Substitutions in a nanobody designed against PTS sugar transporter subunit IIA

Target, PTS sugar transporter subunit IIA from Bacillota: MIVVVMGHGGYAKGVKLNLEMIVGIPEFMHFIDLTKEDDLYSFKNKVDLLLQEFNEEEEVLFVCDLLGATPFRVAAEICVSHPGKYYTAAGLNAMALMEIGMTDNRGLSIEELANRAVETTRSAVAKFPE

Starting nanobody, numbered sequentially along the chain: QVQLQESGGGLVQAGSSLRLACAATGSIRSILAMGWYRQAPGKQRGMVAIINGNGYTNYADSVKGRFTISRDNAKNTVYLQMNSLKPEDTATYYCHAGVILAGYKRLFLAYYWGQGTQVTVSS

The predicted pose of the binder on its target:
Amino acid sequence: MIVVVMGHGGYAKGVKLNLEMIVGIPEFMHFIDLTKEDDLYSFKNKVDLLLQEFNEEEEVLFVCDLLGATPFRVAAEICVSHPGKYYTAAGLNAMALMEIGMTDNRGLSIEELANRAVETTRSAVAKFPE
Amino acid sequence: QVQLQESGGGLVQAGSSLRLACAATGSIRSILAMGWYRQAPGKQRGMVAIINGNGYTNYADSVKGRFTISRDNAKNTVYLQMNSLKPEDTATYYCHAGVILAGYKRLFLAYYWGQGTQVTVSS
């Protein structure tokens, strides 16, 4: 399975730096940012070029910064043409990203991985004091 | 809750091998990392080897090439194979785990230590 982190500006780079400090980067995680130099087509091309490096059997989870924004919409469009094999999530927190990068994901489908990441995010948000 | 049970320490001569084991028991949502730290008398506790849940490993420079960490995911157990032991490896070895636990309506990070197992390497 493959995980592709995508966002605006430095989001994906920031996630990468965060994970490097804690655990190192797993070979299955990849990072692409939509920069100010990109338009929709150049960004789509960056994503398509990365995906061409993987076997057709690979399952993919996209992790996007903002629900409904360009990185998410590009990912969702790709997922429609890969039913059951590609999923996209948005708004995951640092604990969900750590769980993706640090735990044994073998034996999970990509859908199960996405569901767990969403659940972890929802369950790991708090404020203090309550 | 979660308990870490260590085994496999002992007294050996320099050049010998030992294998430590640490089993994690209890209700764990996810194991993020498990590993081994050591502390000799008068010294600070220091990292020896860590393995993440996905199999990624990290070693202290002083043990690279001699020690190997591995895991059995089905048993939530990590092993430290210690080869070519030196007197400088003499220490109490502590298992350490970072995990995600489920609490009331919340997930949270928790860290656990084992009780320690003595490794003594004589000249």

Every structure and binding outcome described here was predicted by computation, not measured.

The first candidate changed the nanobody's arginine 29 to threonine in CDR1 and glycine 53 to serine in CDR2, and it underperformed the starting design in silico. Arg29 had formed salt bridges with target Glu99 and Glu119 and a hydrogen bond to Thr120, while Gly53 had made backbone hydrogen bonds with Met102 and Asp104. No reliable binding pose emerged. Threonine cannot supply arginine's charge or reach, although either substitution could have been responsible.

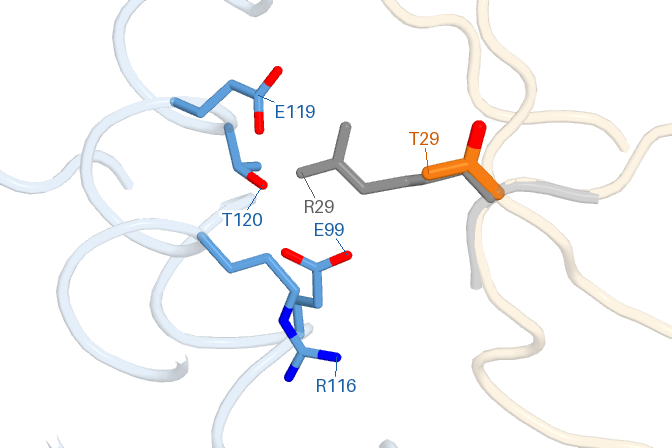
Arginine 29 to threonine, overlaid on the earlier pose near target Glu99, Glu119 and Thr120, with the old side chain gray, the new one orange and target residues blue. Here and below, any dashes link polar atoms that lie close in one sampled model; some don't hold up in repeat predictions, and the text doesn't count them.

Changing leucine 107 to glutamine in CDR3 was predicted to diminish binding. Leu107 had rested against target Thr120 and Ser123 and shared a backbone hydrogen bond with Ser123. With glutamine, the nanobody could not be placed with confidence, suggesting that this helical patch prefers a nonpolar partner despite its hydroxyl groups.

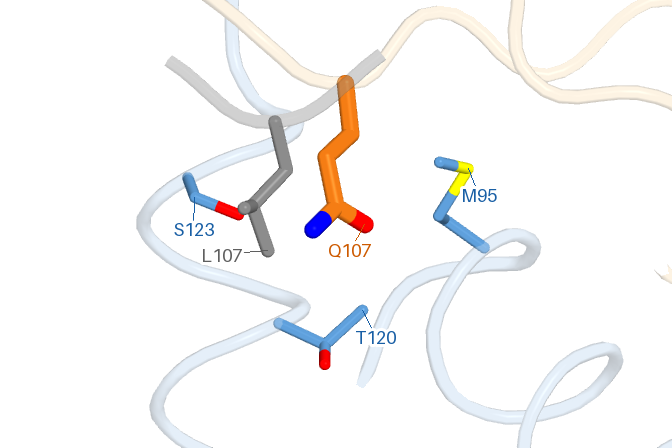
Leucine 107 to glutamine, with target Met95, Thr120 and Ser123.

Alanine 33 to tryptophan in CDR1, paired with glycine 53 to arginine, was expected to reduce affinity. Ala33 had only grazed target Met102, whose backbone was bonded to Gly53. Two much larger side chains may have crowded this region, but the resulting pose was too uncertain to show how.

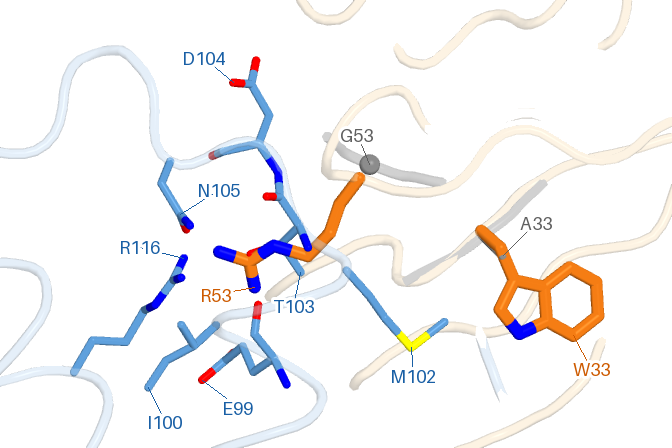
Glycine 53 to arginine and alanine 33 to tryptophan, overlaid on the earlier pose near target Met102, Thr103 and Asp104.

With asparagine 52 changed to serine in CDR2, predicted affinity was much higher. Serine lay against target Val23 and Met102 just as asparagine had, and the differences appeared around it. Nanobody Leu32 gained packing against Met98, Ile50 against Val23 and Asn54 against Thr103. Meanwhile, Gly53 lost its backbone bond to target Asp104, Tyr56 its packing on Gly24 and Asn73 its packing on Asp104. The smaller side chain probably let the loops settle more closely on the nonpolar surface. This candidate became the working design.

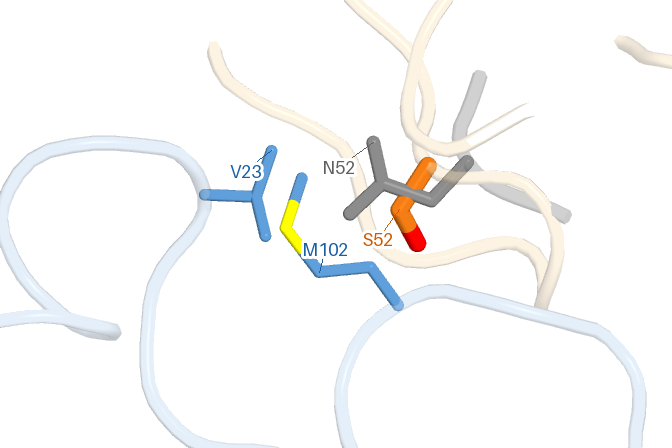
Asparagine 52 to serine, with target Val23 and Met102.

The next candidate combined glycine 53 to serine with leucine 107 to proline and was predicted to destabilize the complex severely. Both original residues had made backbone hydrogen bonds, Gly53 with target Met102 and Leu107 with Ser123, and no dependable pose remained. Proline lacks an amide hydrogen and restricts the backbone, so it may have disrupted the pairing with Ser123, though its effect was not isolated.

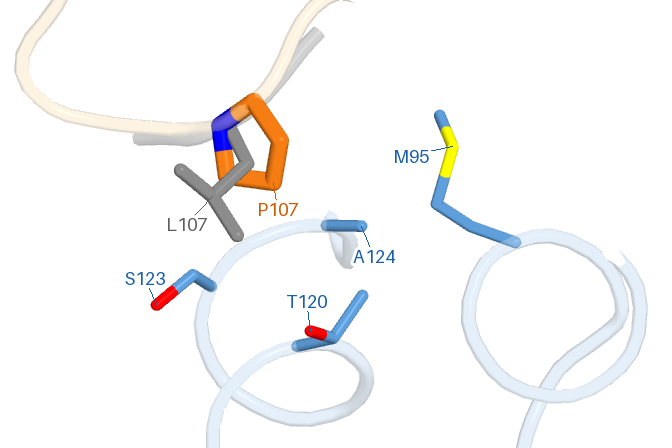
Leucine 107 to proline, with target Met95, Thr120, Ser123 and Ala124.

Two CDR2 substitutions, isoleucine 50 to valine and tyrosine 56 to phenylalanine, together gave a far lower predicted affinity. Ile50 had packed against target Ile22 and Val23. Tyr56 had covered Val23 and Pro26 and hydrogen-bonded to the backbone of Glu27. Removing just a methylene group and a hydroxyl left the binding mode unresolved, and the contacts did not reveal which loss mattered more.

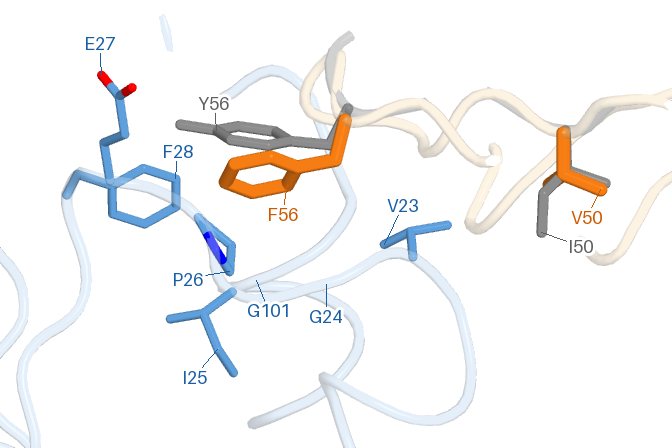
Tyrosine 56 to phenylalanine and isoleucine 50 to valine, overlaid on the earlier pose near target Val23, Pro26 and Glu27.

Glycine 53 to arginine, this time with phenylalanine 108 to leucine in CDR3, was expected to reduce affinity sharply, and it yielded no credible pose. Phe108 had made only marginal contact with target Met95, whereas Gly53 had been bonded to the Met102 backbone. Arginine may fit poorly there, or Phe108 may have supported the shape of its own loop.

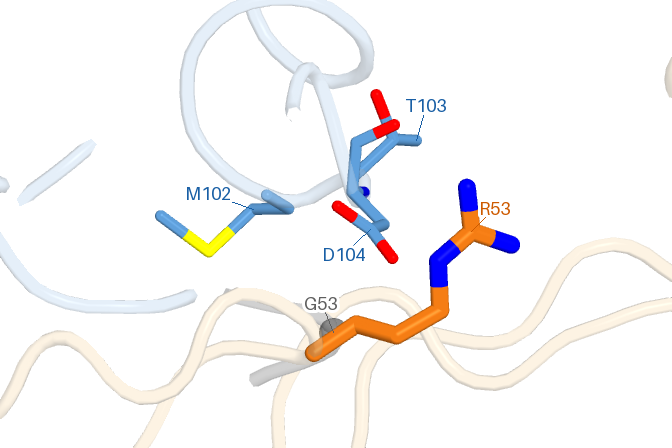
Glycine 53 to arginine, with target Met102, Thr103 and Asp104.

On its own, leucine 32 to glycine in CDR1 was predicted to diminish binding greatly. Leu32 had packed against target Met98 and Met102, neighbors on one face of a helix. Glycine offers these methionines no side chain and makes the loop more flexible, which plausibly explained why no well-defined complex was obtained.

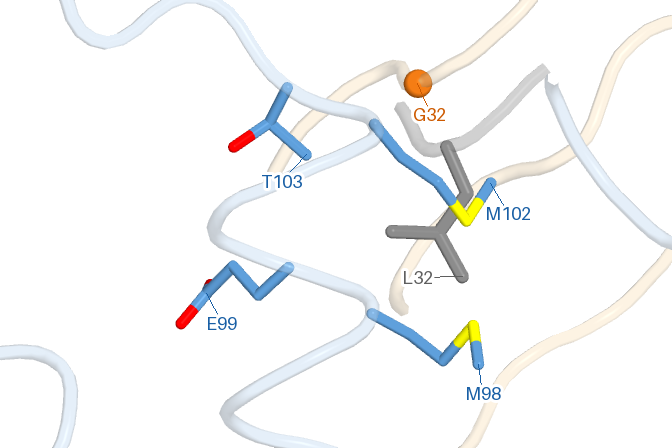
Leucine 32 to glycine, with target Met98, Glu99 and Met102.

A candidate with serine 52 changed to methionine and, in CDR3, arginine 106 to tyrosine underperformed by a wide margin in silico. Met52 still touched target Val23 but no longer Met102. Tyr106 exchanged the salt bridge with Glu130 for a hydrogen bond and packed against Val125 and Ala126. Nanobody Leu109 gained contact with Met95 and Met98, and Gly53 regained its bond to Asp104, but the packing of Ile50 on Val23 and Asn54 on Thr103 disappeared. This partly reversed the changes that had come with Ser52, hinting that bulk at position 52 was costly.

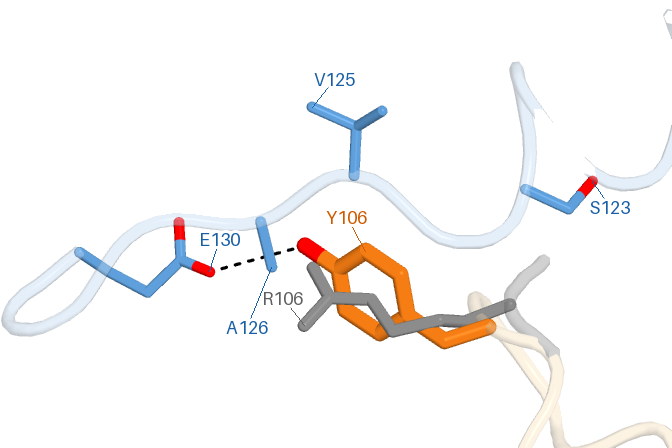
Arginine 106 to tyrosine, with target Val125, Ala126 and Glu130.

Glycine 53 to asparagine together with tyrosine 56 to methionine was expected to enhance affinity. Asn53 kept the backbone bond with target Met102 and added packing on Thr103 and a hydrogen bond to the Asp104 backbone. Met56 gave up tyrosine's bond to Glu27 but lay along Val23, Gly24, Ile25 and Pro26, a largely nonpolar stretch suited to a flexible hydrophobic chain. Nanobody Ile50 lost its packing on Val23. The gain could not be assigned to one substitution, but position 53 evidently did not require glycine. Both were carried into the working design.

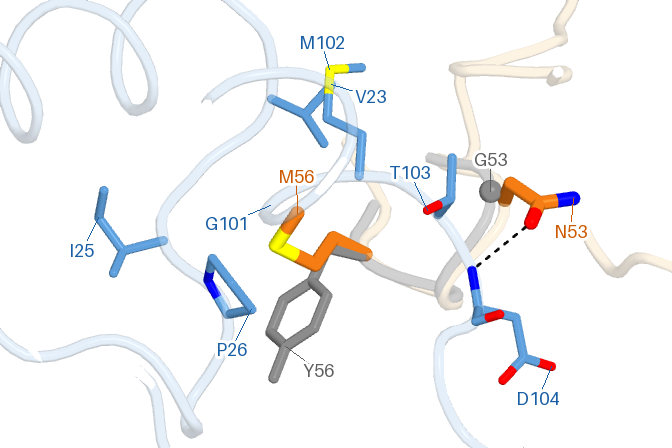
Tyrosine 56 to methionine and glycine 53 to asparagine, with target Val23, Ile25, Pro26, Met102, Thr103 and Asp104.

Changing the nanobody's arginine 106 to isoleucine left predicted affinity essentially unchanged. Arginine had packed on target Ala126 and formed the salt bridge with Glu130, whereas isoleucine merely brushed Ser123 and Ala126. The salt bridge therefore seemed to contribute little, as is common for charge pairs exposed to water. The working design retained arginine.

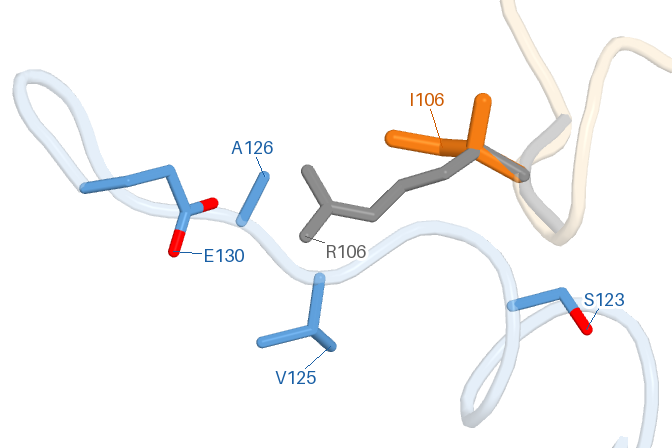
Arginine 106 to isoleucine, with target Ser123, Ala126 and Glu130.

Serine 30 to glycine in CDR1, combined with threonine 57 to arginine in CDR2, was predicted to destabilize the complex markedly. Gly30 made no lasting contact in place of serine's hydrogen bond to target Glu99, and neighboring Arg29 lost its salt bridge with Glu99 and its bond to Thr120. Position 57 only skimmed Val23 before and after. New packing of nanobody Leu109 on Met95 did not compensate, nor did relief of a like-charge approach between framework Arg71 and the target's Arg106. The weakened polar network around Glu99 was the likeliest cause.

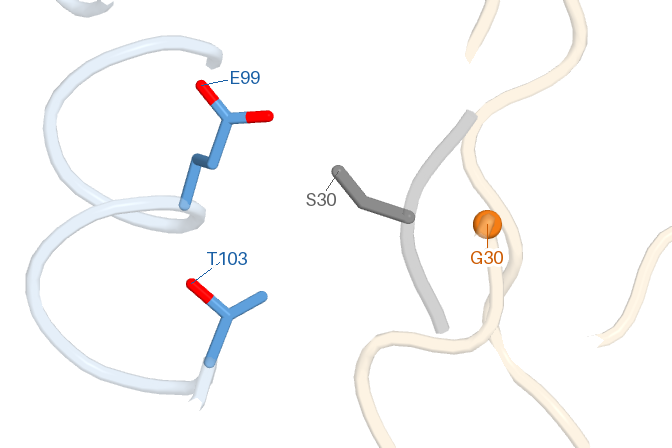
Serine 30 to glycine, with target Glu99 and Thr103.

Predicted affinity fell steeply when serine 30 was changed to threonine and serine 52 to arginine, and the nanobody had no convincing placement. Threonine retains a hydroxyl that could in principle bond to target Glu99 as Ser30 had. Arginine, however, brought a long, charged chain to the site against Val23 and Met102, making it the more likely culprit.

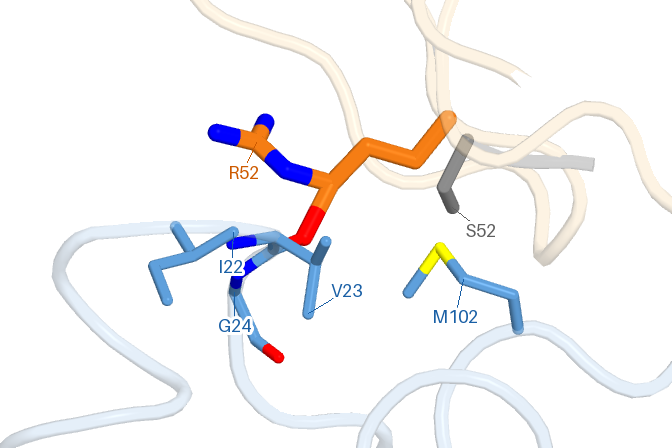
Serine 52 to arginine, with target Ile22, Val23, Gly24 and Met102.

The single substitution of serine 52 to isoleucine was also expected to reduce affinity substantially. Although isoleucine matches the nonpolar character of target Val23 and Met102, which serine had contacted, it produced no trustworthy pose. Size thus appeared to matter more than hydrophobicity at this position.

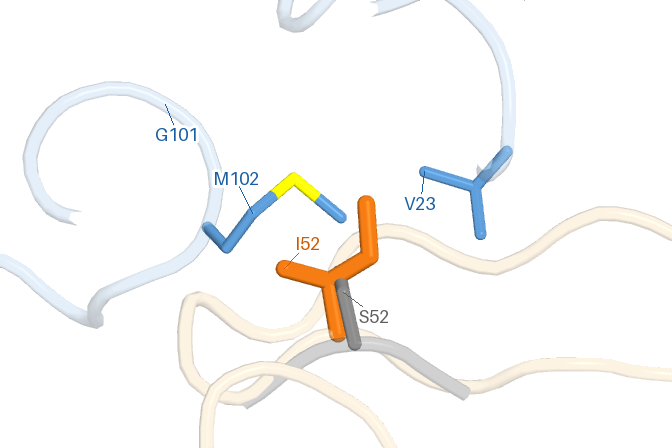
Serine 52 to isoleucine, with target Val23, Gly101 and Met102.

Serine 52 to tryptophan with leucine 107 to serine underperformed heavily in silico, leaving the orientation of the nanobody uncertain. The pair put the largest side chain into the apparently tight space by target Val23 and Met102 and removed the leucine that had covered Thr120 and Ser123. Earlier single substitutions suggested that either could have been damaging.

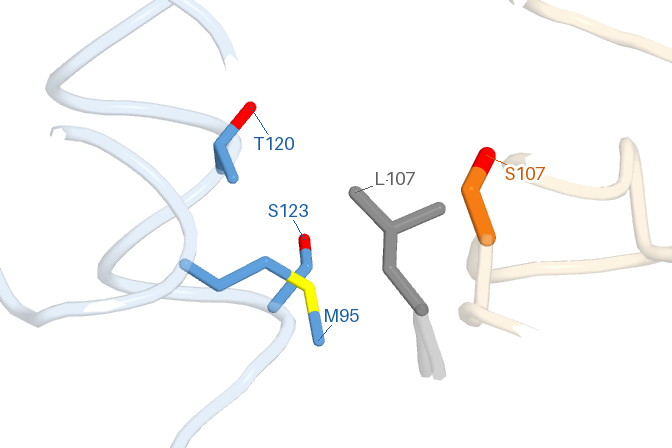
Leucine 107 to serine, overlaid on the earlier pose near target Met95, Thr120 and Ser123.

In CDR3, leucine 107 to phenylalanine and leucine 109 to methionine were jointly predicted to boost binding. Phe107 preserved the packing on target Thr120 and Ser123 and the backbone bond with Ser123, and it also reached Glu119. Met109 packed against Met95, which leucine had scarcely reached. The broader ring and the longer chain probably buried more surface, although their contributions were not separated. Both entered the working design.

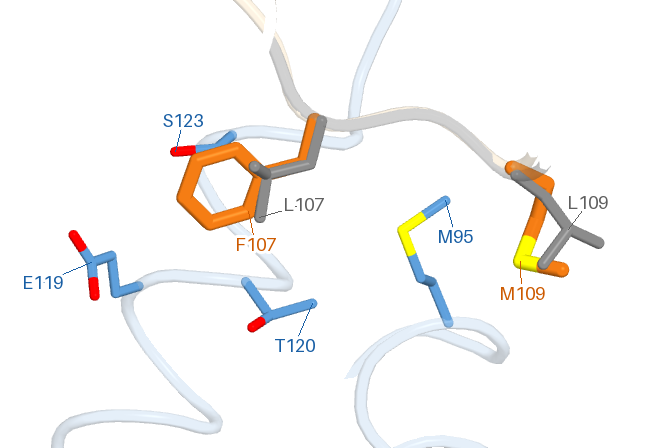
Leucine 107 to phenylalanine and leucine 109 to methionine, with target Met95, Glu119, Thr120 and Ser123.

Changing leucine 32 to asparagine was predicted to destabilize the complex strongly, and no clear binding mode was found. Asparagine is close to leucine in shape but presents a polar amide to target Met98 and Met102. Together with the glycine result, this implied that the site needed hydrophobic bulk.

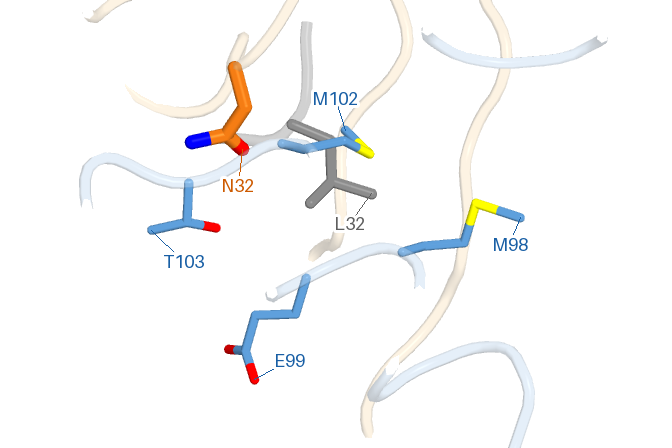
Leucine 32 to asparagine, with target Met98, Glu99 and Met102.

The best design overall carried Ser52, Asn53, Met56, Phe107 and Met109. It far outperformed the starting nanobody in silico, and its interface was predicted with confidence.

Final nanobody: QVQLQESGGGLVQAGSSLRLACAATGSIRSILAMGWYRQAPGKQRGMVAIISNNGMTNYADSVKGRFTISRDNAKNTVYLQMNSLKPEDTATYYCHAGVILAGYKRFFMAYYWGQGTQVTVSS

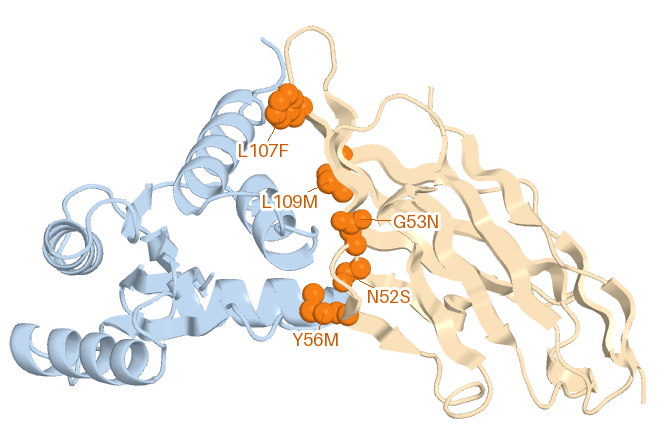
The whole final complex, with the target pale blue, the nanobody pale orange and side chains that differ from the start shown as orange spheres.

The predictions favored a binder that covered the target's nonpolar patches and anchored itself with polar bonds nearby. The clearest preferences were for hydrophobic leucine at nanobody position 32, against target Met98 and Met102, for small serine at 52, beside Met102, and for a large nonpolar residue at 107, against Thr120 and Ser123. With support only from paired substitutions, they also favored Asn53 along target residues 102 to 104, Met56 over Val23 to Pro26, Met109 on Met95, and the retention of Arg29 and Ser30 at Glu99. Nanobody Asn54, bonded to the backbone of Gly101 and Met102, and Ile100, packed on Met95 and Glu99, also contributed contacts but were never varied.

The predictions argued against bulk at nanobody position 52, glycine or a polar amide at 32, polar residues or proline at 107, and disruption of the bonds to target Glu99. The salt bridge to Glu130, by contrast, could be given up at little predicted cost.